A minibinder for the aromatic face of a cold shock domain

An exposed sheet of aromatic rings bordered by charged side chains poses a double problem: a binder must cover the rings closely while accommodating the charges around them. Such was the site on this target, a cold shock domain-containing protein from Klebsiella pneumoniae. All structures and verdicts on binding here were predictions of interface quality, untested by experiment.

Target sequence: MKGTVKWFSQEKGYGFITAEGNQDYFFGVRDVIGAVLPATGSQVTFTPATGPKGPKAIEITILSQPEHTAPDNKIKCPHCARQIIPRLVTYKGESEKSLCPFCGGTIKDFTGTSI

Starting binder, 94 residues: SKKAKKLFKELVELIDELFDSGKMSFNDFMKLFNEFDPPQKEVFASAYAYLNNRDEGISIESILELLEKSMSEEELEKALKEVYEIVKEKFVKQ

Predicted starting complex, target first:
């Protein structure tokens, strides 16, 4: 059965999958096949099962991942956890870094010796 | 914390009773979950996860430890109280 991860807590290791027909399923990371964990927005296949309080997903395989990017340039700030559009800072006409507009934390450093 | 543990236990017990009595379906649970803000989603999902996994040896304390790592004690207590009252209002008093 095919679905999309609707919500997932990587810290706690559980979440919900929405399948065709708007049916939701509970899942935990121990039911995910392989070493790579899903994220919110991952496309998956799974076997439907019945848990004590409702539908659950087992034998979960990841088809594709949303590589940490929001569809419209929003990202999760690593400092304050808000969904943000990074603000670009330029110096002498060149990109220097990008910042979180809420907390001011550095998102990306573009100076030539970083990395 | 002792206060967060009490609040989380009360929330778990309320949800367990609502499922067992048939007053809350999984679809009802998910409909309400979708309306919650991020801290509320975390505590509501954690209560559900406990109820789904308690027979496999998962403890209230281990789930609380994870919740306490993800938010402040004040934020956690606020979210637990808010979720409890909303669930009670929606499924018990009606």
């Amino acid at each position: 059965m095919k679905g999309t991860v609707k919500w997932f807590s990587q810290e706690k290791g559980y979440g919900f999958i929405t399948a065709e027909g708007n049916q939701d399923y509970f899942f935990g990371v121990r039911d995910v096949i392989g070493a790579v964990l899903p994220a919110t927005g991952s496309q998956v296949t799974f076997t439907p099962a019945t848990g004590p309080k409702g539908p659950k997903a087992i034998e979960i395989t990841i088809l594709s991942q949303p590589e940490h990017t929001a569809p419209d340039n929003k990202i999760k700030c690593p400092h304050c956890a808000r969904q943000i559009i990074p603000r670009l800072v330029t110096y002498k006409g060149e990109s220097e870094k990008s910042l979180c507009p809420f907390c001011g934390g550095t998102i990306k450093d573009f100076t030539g010796t970083s990395i | 914390s002792k206060k967060a543990k009490k609040l989380f236990k009360e929330l778990v017990e309320l949800i367990d009773e609502l499922f067992d009595s048939g007053k809350m379906s999984f679809n009802d649970f998910m409909k309400l979950f979708n309306e919650f803000d991020p801290p509320q989603k975390e505590v509501f999902a954690s209560a559900y996860a406990y109820l789904n996994n308690r027979d496999e040896g998962i403890s209230i304390e281990s789930i609380l430890e994870l919740l306490e790592k993800s938010m402040s004690e004040e934020e956690l207590e606020k979210a637990l109280k808010e979720v409890y009252e909303i669930v009670k209002e929606k499924f018990v008093k009606q």

In the starting model, binder helices 2 and 3 covered the target's W7, Y14, F16 and F26, while helices 1 and 4 reached its loop lysines, K53 and K12. Each variant carried mutations in the binder and was compared with the parent, the best design up to that point.

Variant 1 made F19L in helix 1, where the phenylalanine rested against target K53. The calculation had no preference, and the parent was kept. Leucine still met K53, suggesting that this contact did not need a ring, although contacts elsewhere with target G54 and W7 lapsed.

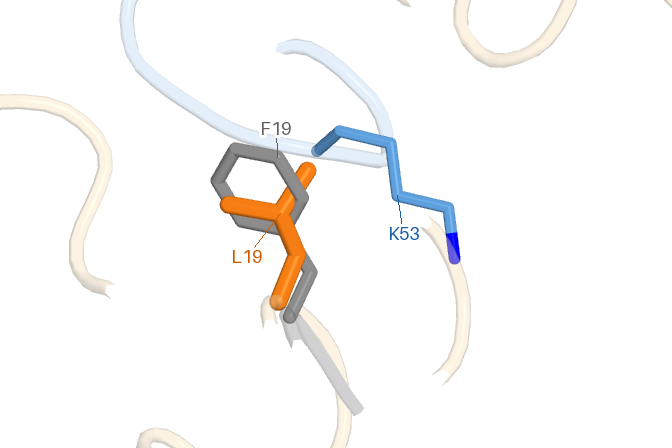
F19L beside target K53, with the old side chain gray, the new one orange and the target blue. Each close-up shows one of several predicted models, with close polar atoms joined by dashes; the text goes by what most predictions agree on, which may be fewer bonds.

Variant 2 introduced N53V in helix 3, at an asparagine that only grazed target F26. It came out level with the parent and was set aside. Valine merely brushed target I115, exchanging one marginal contact for another.

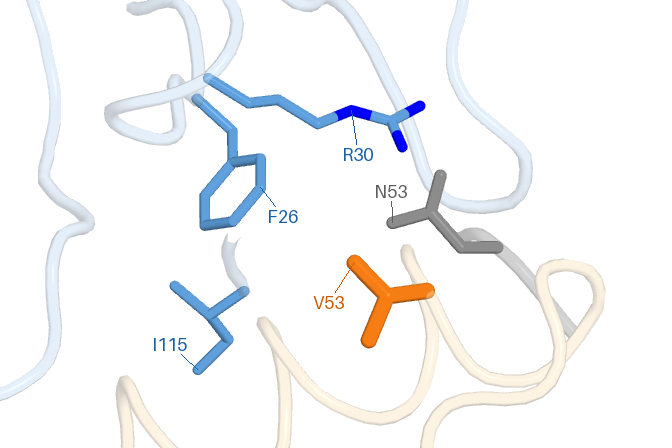
N53V with target F26, R30 and I115.

Variant 3 combined F26W and F29L in helix 2. The binder's F26 lay against target F16, D24, Y25, G54 and P55, and its F29 against target F16. The calculation disfavored the pair. Tryptophan kept those neighbors and added a hydrogen bond to the D24 backbone, but leucine had no lasting contact. Reduced cover over F16 or the bulkier indole might have been responsible.

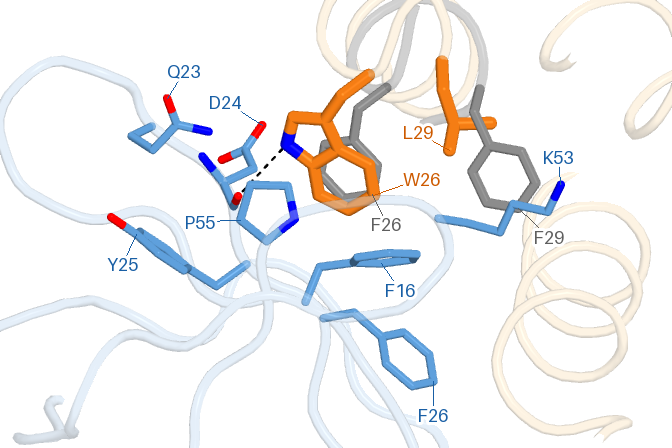
F26W and F29L near target F16, D24, Y25 and P55.

Variant 4 made N34D in helix 2, where the asparagine formed a hydrogen bond with target K6. It was favored by the calculation and became the parent. Aspartate, similar in shape but negatively charged, formed a salt bridge with K6. That attraction apparently outweighed repulsion from the nearby target D24.

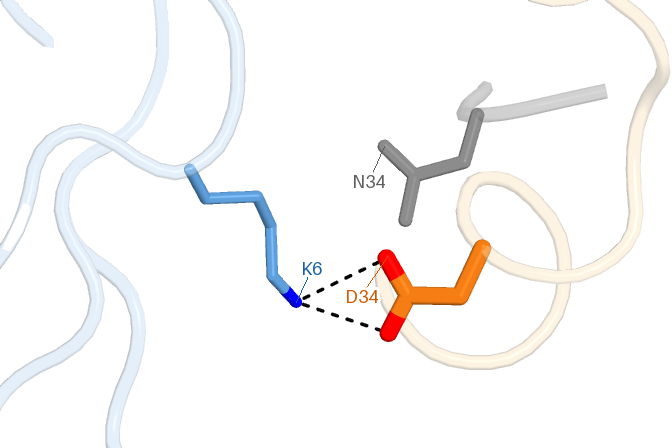
N34D beside target K6.

Variant 5 paired N27S in helix 2 with N52F in helix 3. The first asparagine was hydrogen-bonded to target Q23, and the second leaned on target F26. This combination was disfavored. The new ring touched target F26, G51, P52 and K56, and binder I58 reached target I115, but serine lost the hydrogen bond and binder L51 parted from target K53. Perhaps the rigid ring gained its contacts at the expense of neighboring packing, though neither mutation was tested alone.

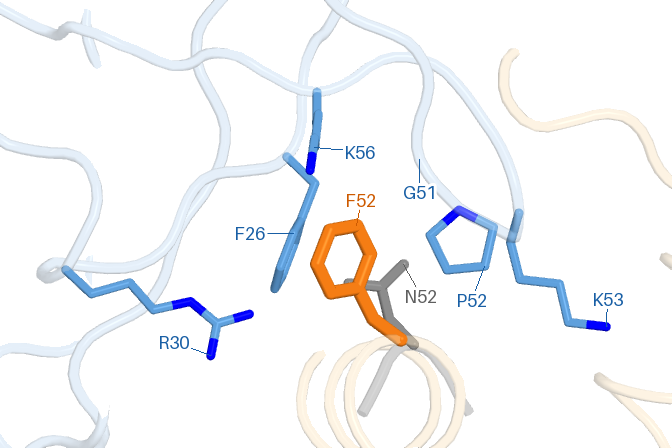
N52F among target F26, G51, P52, K53 and K56.

Variant 6 tried N53L, again replacing the asparagine at the edge of target F26. The prediction was essentially unchanged, so the parent stood. Leucine skimmed target I115, while binder Y48 moved its hydrogen bond from the backbone of target G54 to that of K53. As with valine, a hydrophobic group here seemed to find little to cover.

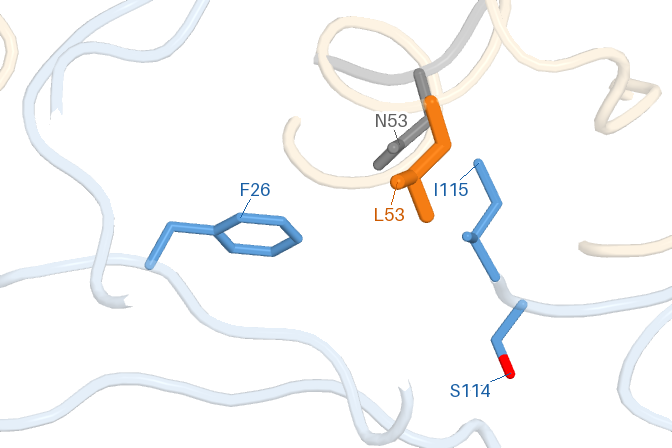
N53L with target F26, S114 and I115.

Variant 7 brought together S46A in helix 3 and I58V in the following loop. The serine shared a hydrogen bond with target Y14, whereas the isoleucine had no consistent partner. The calculation favored this variant, and both mutations were carried forward. Alanine touched Y14 only lightly and valine made no persistent contact, so the contacts did not explain the gain. Alanine's preference for helices was one possible contribution.

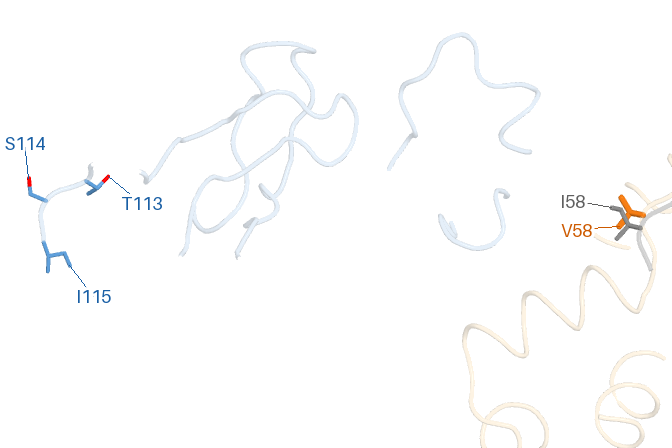
I58V near target T113, S114 and I115.

Variant 8 made N52M at the asparagine resting on target F26. It was neither favored nor disfavored, and was not retained. Methionine spread across target F26, G51, P52, K53 and K56, and binder Y48 gained a hydrogen bond to the K53 backbone. Helix 2, however, lost contacts with target Y25, Q23 and K6, which may have offset those gains.

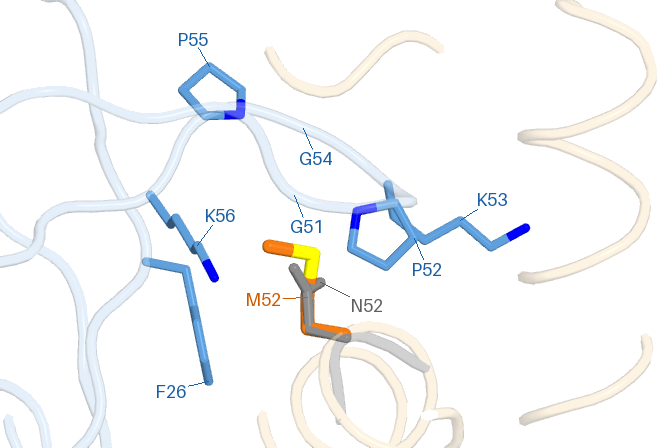
N52M beside target F26 and the stretch from G51 to K56.

Variant 9 combined D20N in helix 1 with E42K in helix 3, altering acids that formed salt bridges with target K53 and K12, respectively. E42 also lay against target W7. The calculation disfavored the change. Asparagine managed a hydrogen bond to K53, the new lysine scarcely reached W7 or K12, and binder D34 lost packing against target K6. Giving up negative charge opposite the target's lysines was the likely cost.

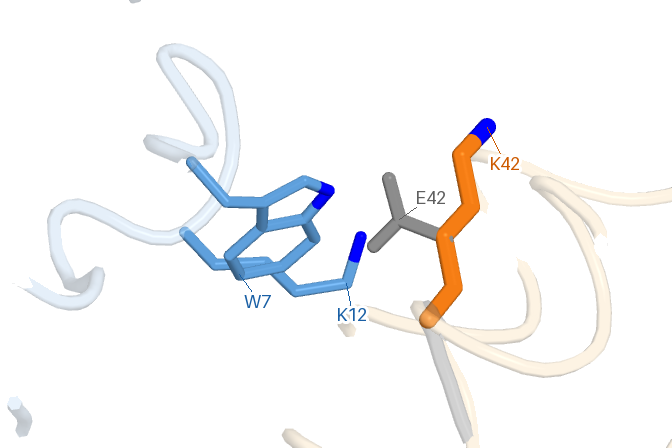
E42K with target W7 and K12.

Variant 10 carried F33L, E42A and E56L. In the parent, F33 of helix 2 covered target W7 and F16, E42 engaged target W7 and K12, and the loop residue E56 paired with target R30. The result was strongly disfavored. L33 kept only F16, both salt bridges disappeared, and other contacts were reshuffled. Uncovering W7 while removing charge pairs probably did the damage, but the blame could not be divided.

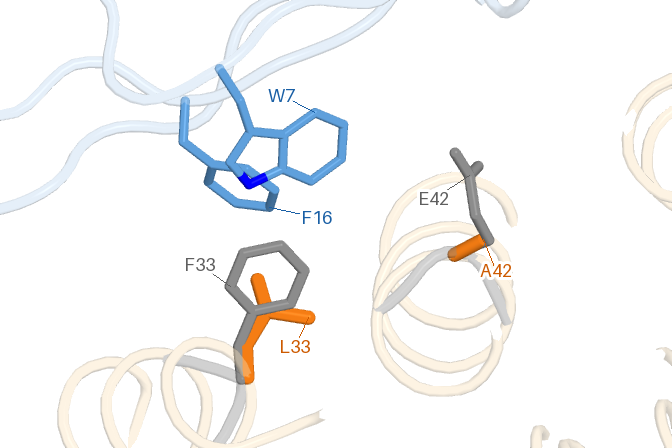
E42A and F33L with target W7 and F16.

Variant 11 introduced M30P and E42G. The methionine, in helix 2, sat against target F16 and D24, and the glutamate against target W7 and K12. The calculation heavily disfavored this pair and gave no reliable arrangement of the complex. Proline interrupts a helix's backbone hydrogen bonds and glycine loosens it, so both central helices may have suffered, beyond losing their side-chain contacts.

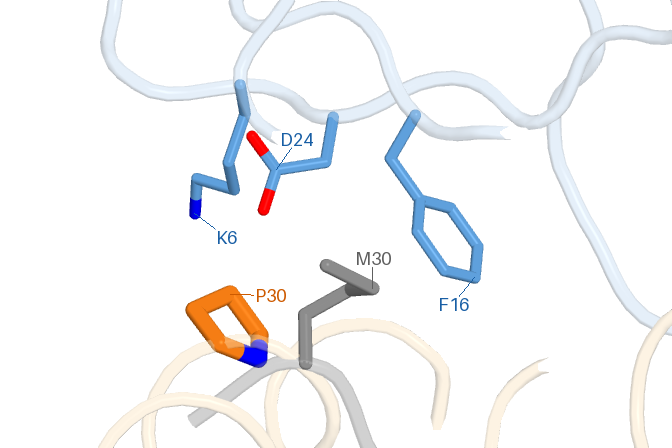
M30P, laid onto the parent's pose, near target K6, F16 and D24.

Variant 12 joined F19L, N52M and I63L. F19 touched target K53, N52 touched target F26, and I63 in helix 4 had no regular contact. This set was favored by the calculation and became the parent. L19 retained K53, M52 again spanned target F26 and the turn around P52, and L63 now reached target Y14. Binder Y48 gained its bond to the K53 backbone, while some contacts with target Y25, Q23 and F16 were lost. Because F19L and N52M had each been neutral alone, the new cover on Y14 was a plausible explanation, though the mutations might have acted together.

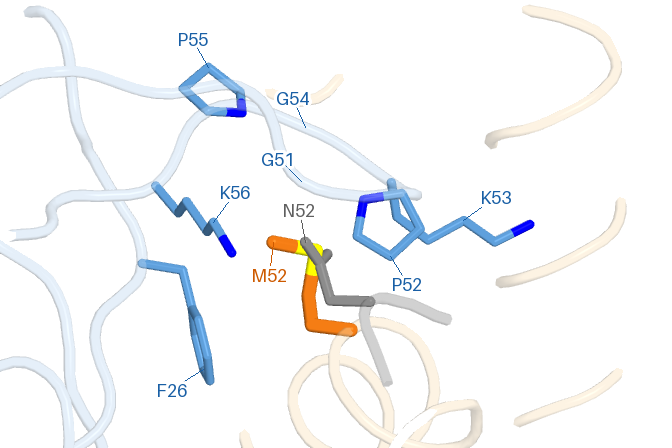
N52M with target F26, G51, P52, K53 and K56.

Variant 13 made E74K in helix 5, away from the interface. The calculation was indifferent, and the parent remained. Lysine likewise found no target partner, suggesting that charge mattered little at this distance.

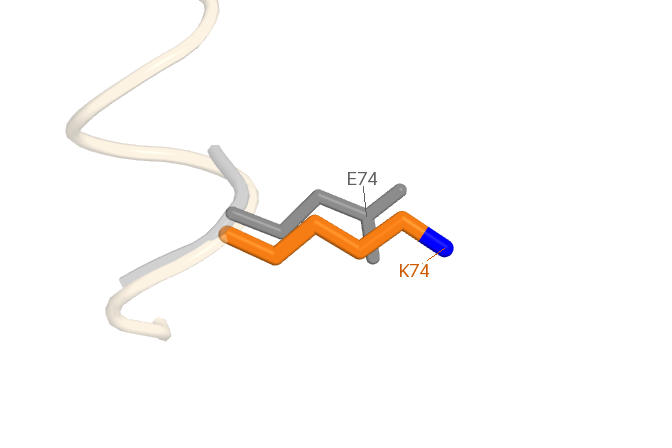
E74K, with no target residue close enough to draw.

Variant 14 combined D34E, E42W and A46F. D34 paired with target K6, E42 met target K12 and W7, and A46 lightly touched target Y14. It was disfavored by a wide margin. No dependable binding pose emerged, so new contacts could not be assigned. Two large rings a helical turn apart may have crowded the target's aromatic face, while also removing the acid opposite K12.

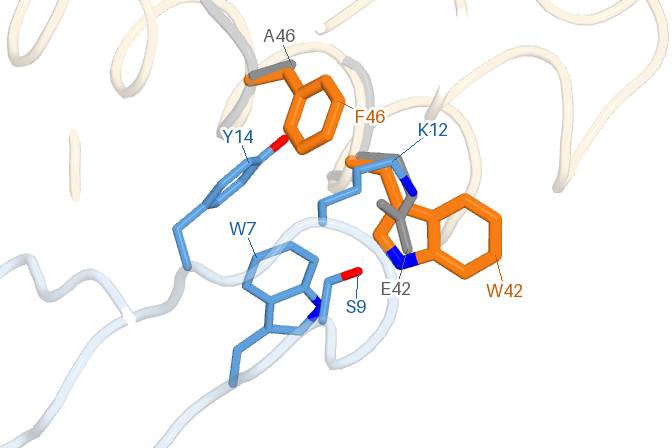
E42W and A46F, laid onto the parent's pose, with target W7, S9, K12 and Y14.

Variant 15 made F26M, M30R and Y48N. Binder F26 and M30 both touched target F16 and D24, with F26 also reaching P55. Y48, in helix 3, lay against target F16, F26 and K53 and hydrogen-bonded to the backbone of K53 and G54. The calculation strongly disfavored the variant and could not place it with confidence. All three mutations altered the cover over F16, which plausibly dismantled the hydrophobic center of the interface.

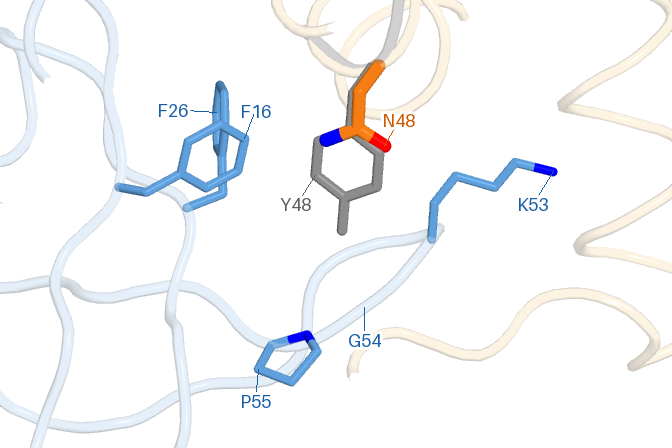
Y48N, laid onto the parent's pose, with target F16, F26, K53, G54 and P55.

Variant 16 paired E42V with Y48D, replacing the glutamate beside target W7 and K12 and the tyrosine linking target F16 and F26 to the K53 turn. It too was sharply disfavored, and its position on the target was uncertain. Aspartate would probably have put a short, charged group against nonpolar rings, while valine could not form the K12 salt bridge.

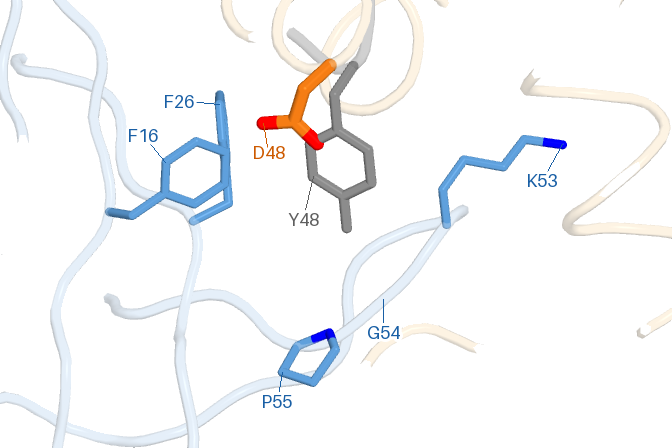
Y48D, laid onto the parent's pose, among target F16, F26, K53, G54 and P55.

The best design was variant 12, carrying F19L, N34D, S46A, N52M, I58V and I63L. The calculation strongly favored it over the start and modelled its interface confidently.

Final sequence: SKKAKKLFKELVELIDELLDSGKMSFNDFMKLFDEFDPPQKEVFAAAYAYLMNRDEGVSIESLLELLEKSMSEEELEKALKEVYEIVKEKFVKQ

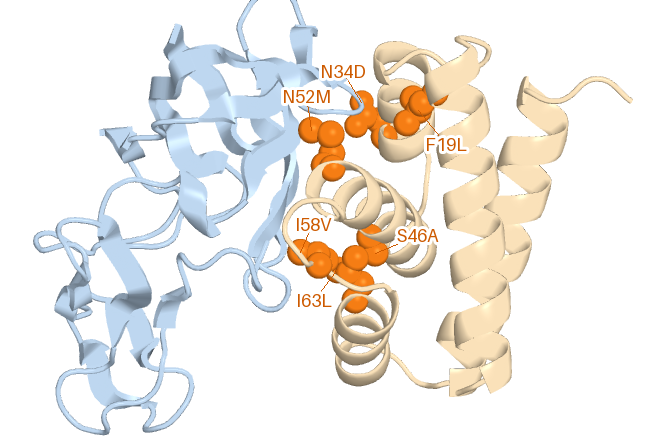
The final complex, with the target pale blue, the binder pale orange and side chains that differ from the start as orange spheres.

Overall, the predictions favored a hydrophobic center with an acidic rim. Aromatic side chains at binder positions 26, 33 and 48, together with M30, covered target W7, F16 and F26, with Y48 also bonding to the target backbone. Small residues at binder positions 45, 46 and 49 sat by the target's rings, while M52 and L63 extended the cover in the best combination. Around them, binder D16 and D20 faced target K53, D34 faced K6, E42 faced K12 and E56 faced R30, although only D34 had its benefit isolated. The mutations tried singly at binder positions 19, 52, 53 and 74 made little difference.

The predictions argued against combinations that removed the rim's acids, shrank the central aromatics, put large rings at binder positions 42 and 46, or placed proline and glycine in the contact helices. Extra contacts alone did not ensure better predicted binding.